User: The target is a SUKH-3 domain containing protein from Myxococcaceae.

Target sequence: MGKLSEVARARLVSAGWKPGRDVHEQVVVWRDALKAQGGFEIFPAAERVLSEFGGLDIKQGGPGITARRQSFVLDPIVGIRDRDFLRRYEKFLGVELYPIGRTFEDDMLLVVASDGRVFGVTEGVYLIGIGIVDAMDALLVGRMSKFLGGAPGA

Starting binder: MIEELLRRLAERDPELARLVEEAARRFIEGGGSPAGRAHFREAKDAVRERSEKNPALMFLAFSVLRQARMQYKARRRR

Advisor: Every structure and binding effect discussed here is computed rather than measured.

User: The first step is R69K, in binder helix 4. R69 has no reliable contacts, since the starting design has no confidently modelled placement. What is the predicted verdict: help, hindrance or neither?

Advisor: A help, and it becomes the template. K69 hydrogen-bonds to the backbone of target D106 and forms a salt bridge with target E123. Both residues are positive, so lysine's smaller tip may simply fit better.

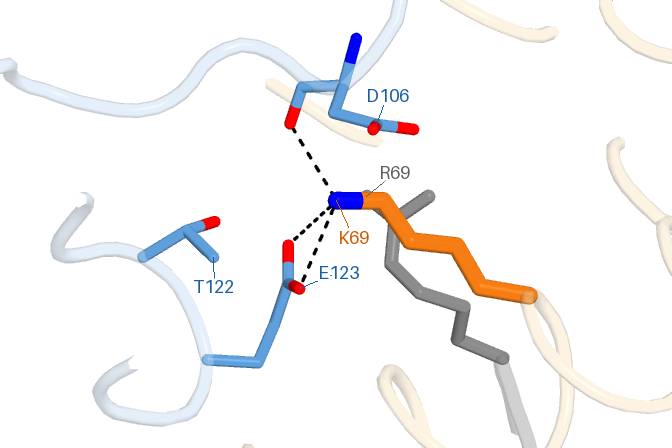
R69K beside target D106, T122 and E123, with the old side chain gray, the new one orange and target residues blue. Dashes in these pictures mark polar contacts in a single prediction; some don't hold up in repeat predictions, and the text doesn't count them.

User: Binder F59 touches target A154, F62 rests on target F85, T122, E123 and A151, and R76 lies against target R68. Does F59M/F62S/R76A hurt predicted binding?

Advisor: Yes, badly. The binder loses its defined placement, so the template stands. Removing F62's ring is a plausible cause, but the mutations come together.

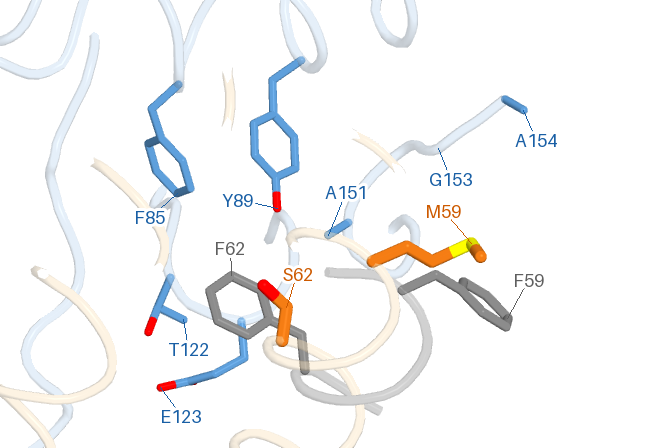
F62S and F59M near target F85, T122, E123, A151 and A154.

User: R48, in binder helix 3, pairs with target D82 and leans on target F85. R48E: keep or toss?

Advisor: Toss; predicted binding worsens greatly, with no reliable docking. Reversing the charge probably turns attraction to D82 into repulsion.

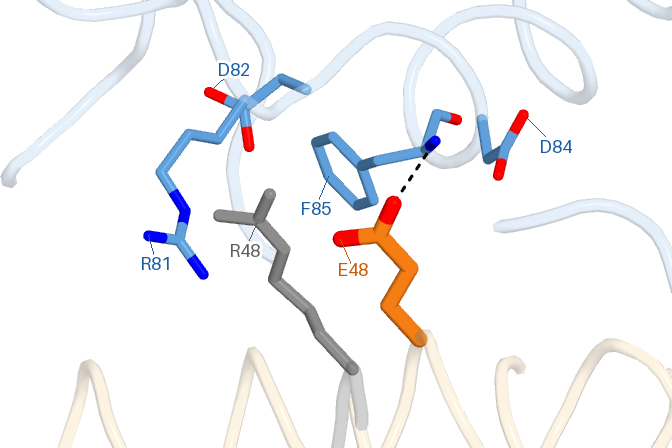
R48E near target D82 and F85.

User: What is the verdict on F62A alone, removing the ring that lies on target F85, T122, E123 and A151?

Advisor: A major hindrance to predicted binding, and the placement becomes uncertain. A methyl group presumably cannot fill the ring's space.

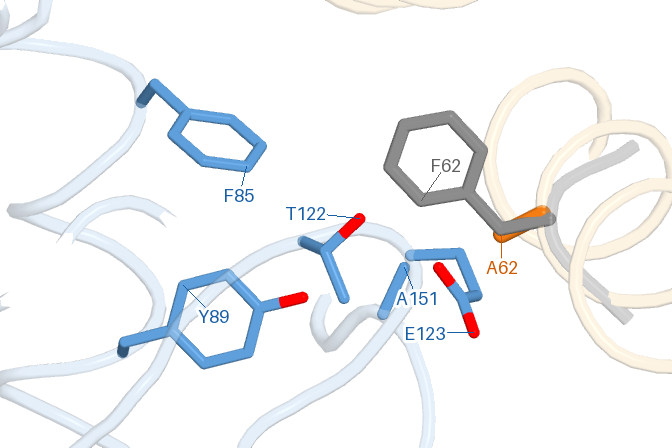
F62A near target F85, T122, E123 and A151.

User: Does F59P hurt? The old ring, early in binder helix 4, touches target A154.

Advisor: No, it is predicted to help and joins the template. P59 rests on target G153, while binder P55 leaves that residue and binder R66 loses a hydrogen bond to the backbone of target E123. Proline often suits a helix's first turn and may steady this one.

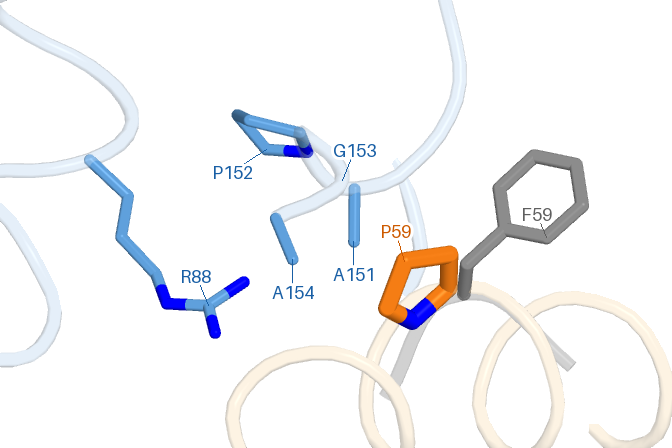
F59P near target G153 and A154.

User: Binder R48 holds target D82 and F85, K69 holds target D106 and E123, and R77 grazes target M144. R48Y/K69H/R77S: keep or toss?

Advisor: Toss; modelled binding falls sharply and no dependable placement remains. Losing two salt bridges could explain it, though no mutation is isolated.

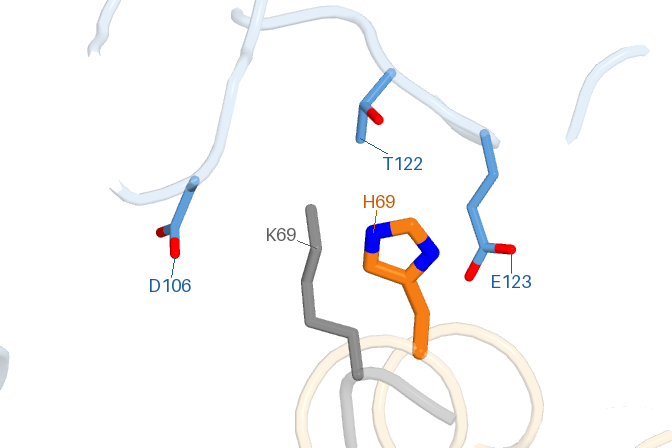
K69H near target D106, T122 and E123.

User: Binder M58 sits against target F85, R88 and A151. In the binder's tail, R77 grazes target M144 and R78 has no lasting contact. Your verdict on M58L/R77G/R78Q?

Advisor: A predicted help, and all three carry forward. L58 keeps the same partners and G77 has none. Q78 settles against target P63, T66 and A67 and hydrogen-bonds to the backbone of G64. Anchoring the tail may matter, but the credit belongs to the set.

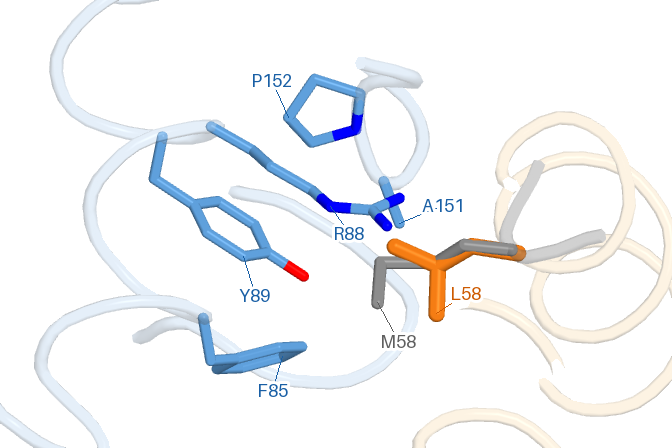
M58L near target F85, R88 and A151.

User: R37, in binder helix 3, lies on target E105 and hydrogen-bonds to its backbone. Does R37M hurt?

Advisor: No, predicted binding is essentially unchanged, and the template keeps R37. Methionine only brushes target F104, E105 and D107, so the hydrogen bond seems dispensable.

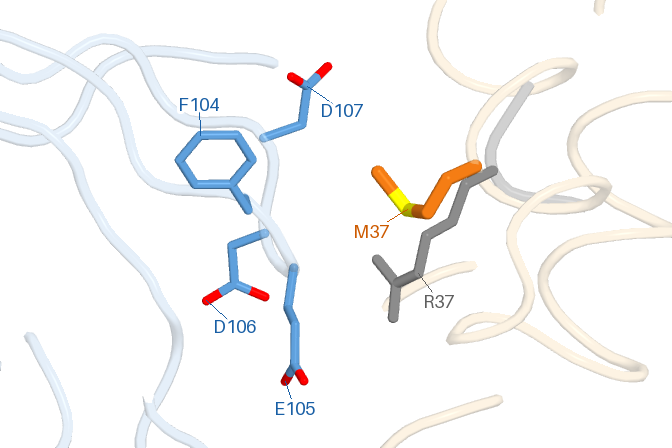
R37M near target F104, E105 and D107.

User: F40, on the same binder helix, rests against target E123. F40L: keep or toss?

Advisor: Either; computed binding hardly moves, and F40 stays. Leucine only skims E123, suggesting that this ring's contact adds little.

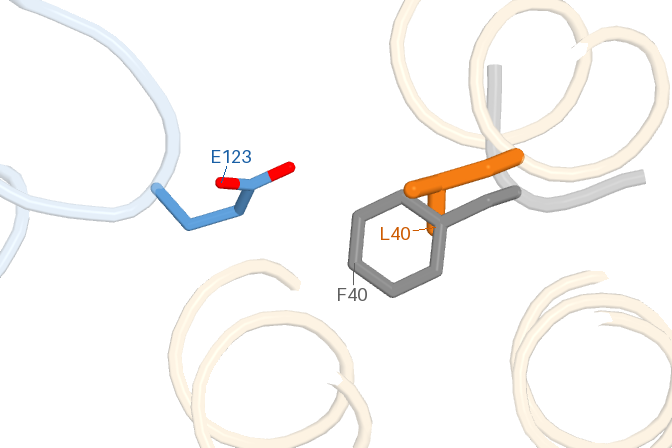
F40L near target E123.

User: Binder G31, in a loop, has no stable contact. K69 grips target D106 and E123, and Q78 meets target P63, G64, T66 and A67. Your verdict on G31Q/K69R/Q78R?

Advisor: A large predicted hindrance, so none is kept. Q31 grazes target E105. R78 retains target T66 and A67 but loses P63 and the G64 hydrogen bond. R69 forms salt bridges with both target D106 and E123, so extra contacts are no guarantee. Two mutations undo parts of earlier gains, but the blame cannot be divided.

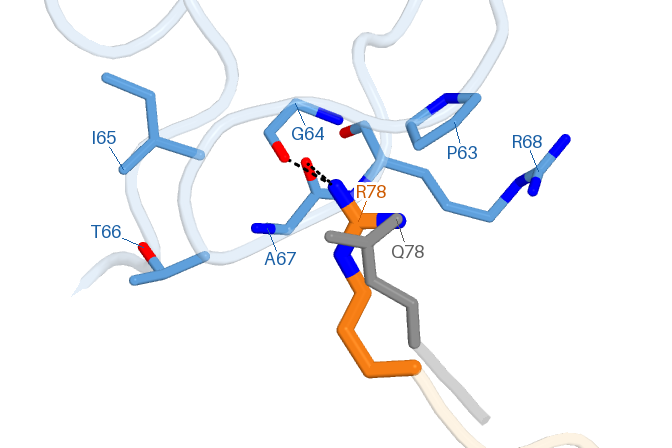
Q78R near target P63, G64, T66 and A67.

User: R66, in binder helix 4, lies across target E123 and F147. Does R66E hurt?

Advisor: Yes, predicted binding weakens, and R66 stays. Glutamate keeps both contacts and hydrogen-bonds to target Y126, but its negative charge beside E123 is probably unfavorable.

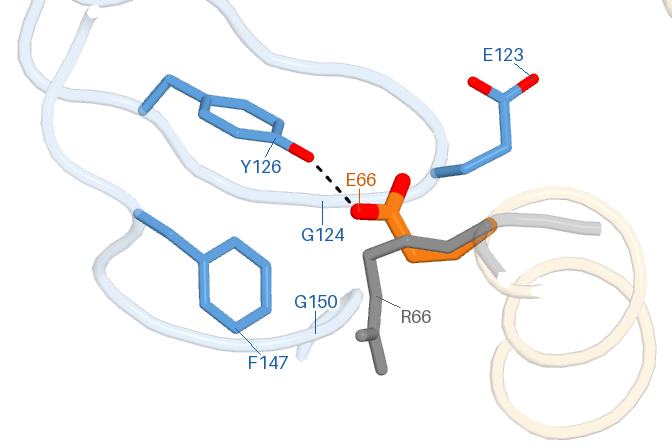
R66E near target E123, Y126 and F147.

User: R66A changes that same neighbor of target E123 and F147. Keep or toss?

Advisor: Toss; modelled binding worsens. Alanine reaches only F147, and binder K69 and K73 lose polar bonds to target D106. Repulsion cannot explain both substitutions, so arginine's reach and positive charge likely contribute.

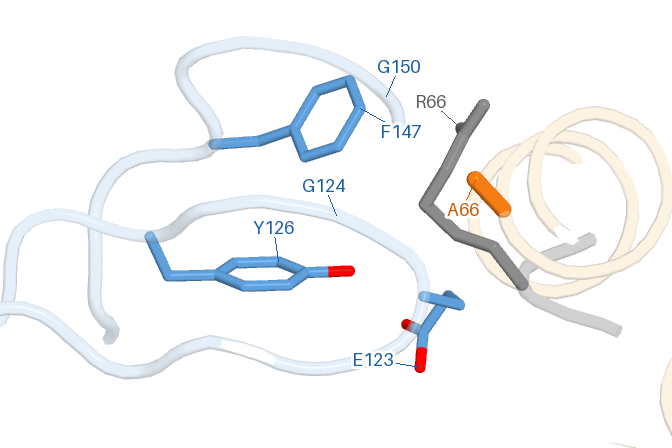
R66A near target E123 and F147.

User: K73, further along binder helix 4, forms a salt bridge with target D106. Your verdict on K73I?

Advisor: A severe hindrance in the predictions, so K73 stays. Isoleucine makes no lasting contact, and binder Q78 slips off target P63. A short, uncharged side chain apparently cannot replace the link to D106.

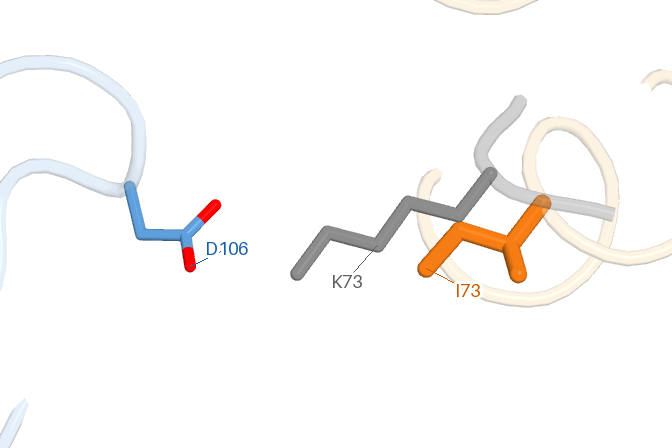
K73I near target D106.

User: Does F62N hurt, replacing the binder ring against target F85, T122, E123 and A151?

Advisor: Yes, predicted binding drops steeply and the docking is again unresolved. As with alanine, the likely problem is lost hydrophobic bulk. F62 stays.

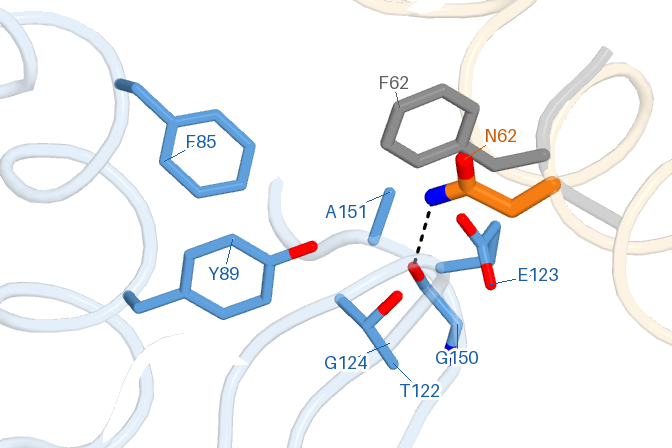
F62N near target F85, T122, E123 and A151.

User: Binder L58 nestles against target F85, R88 and A151. L58M: keep or toss?

Advisor: Either; expected binding is about the same, and L58 stays. Methionine touches the same residues. This suggests that the earlier gain from M58L/R77G/R78Q came mainly from the tail.

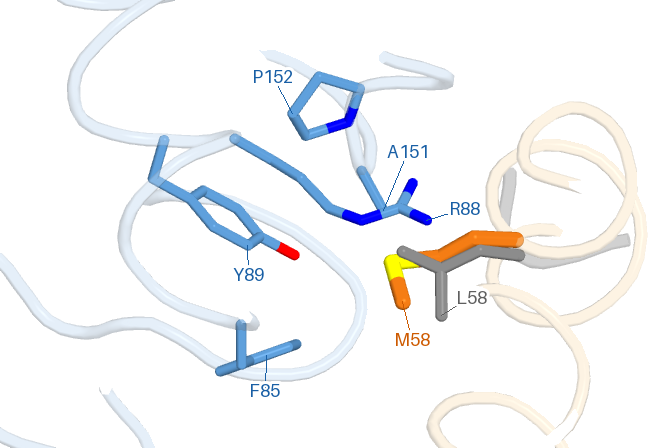
L58M near target F85, R88 and A151.

User: Neither F27, in binder helix 2, nor A46, in helix 3, has a steady target contact. Your verdict on F27Y/A46R?

Advisor: A predicted help, and both enter the template. Y27 grazes target E105 and D106, while R46 stays clear. Binder F40 shifts from target E123 to D107, and binder R41 meets target R102 and D107. Those shifts also accompany G31Q/K69R/Q78R, so the contacts don't explain the gain.

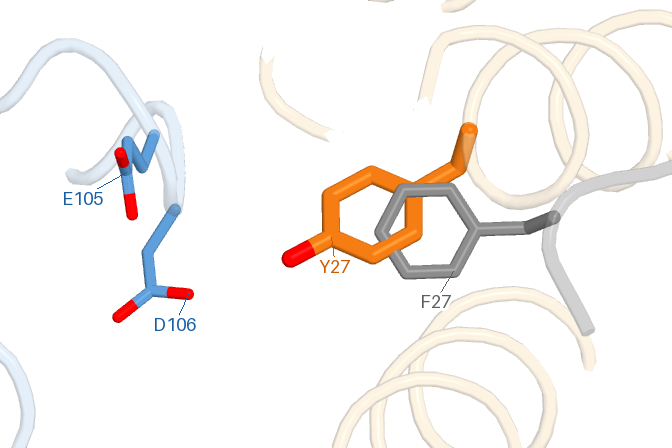
F27Y near target E105 and D106.

User: Which design comes out best, and what does this target want?

Advisor: The best carries F27Y/A46R/M58L/F59P/K69K78 changes at its helices and tail, precisely F27Y/A46R/M58L/F59P/R69K/R77G/R78Q. It has a confidently modelled interface and far better predicted binding than the start.

Final binder: MIEELLRRLAERDPELARLVEEAARRYIEGGGSPAGRAHFREAKDRVRERSEKNPALLPLAFSVLRQAKMQYKARRGQ

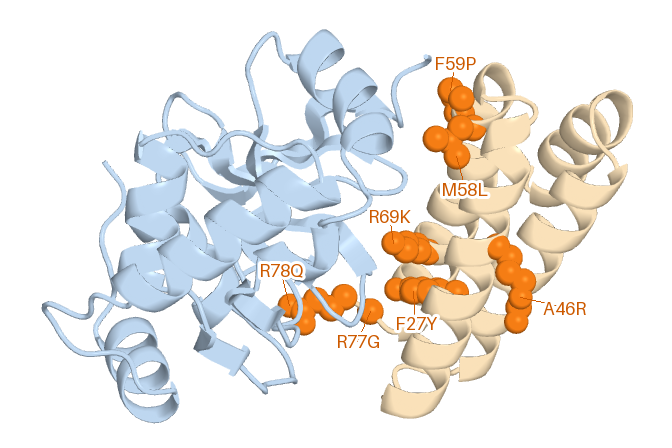
The final complex, with the target pale blue, the binder pale orange and side chains that differ from the start as orange spheres.

The predictions favor an interface carried by binder helices 3 and 4. At its center is a large hydrophobic side chain, F62, against target F85, T122, E123 and A151, with leucine or methionine beside it at binder position 58.

Around that, they favor long, positive binder side chains facing the target's acids: R48 at D82, R66 at E123, K69 at D106 and E123, and K73 at D106. Binder K44 also pairs with target D107 and E123, and binder R76 with target E105, though neither is tested alone. Proline suits binder position 59, and a G77 and Q78 tail is favored as a pair, with the glutamine reaching the target loop around G64. Binder positions 37 and 40 tolerate the substitutions tried.

The predictions argue against small or polar residues at binder position 62, acids at 48 or 66, and removing the charge at 66 or 73. At 69, they prefer lysine to arginine.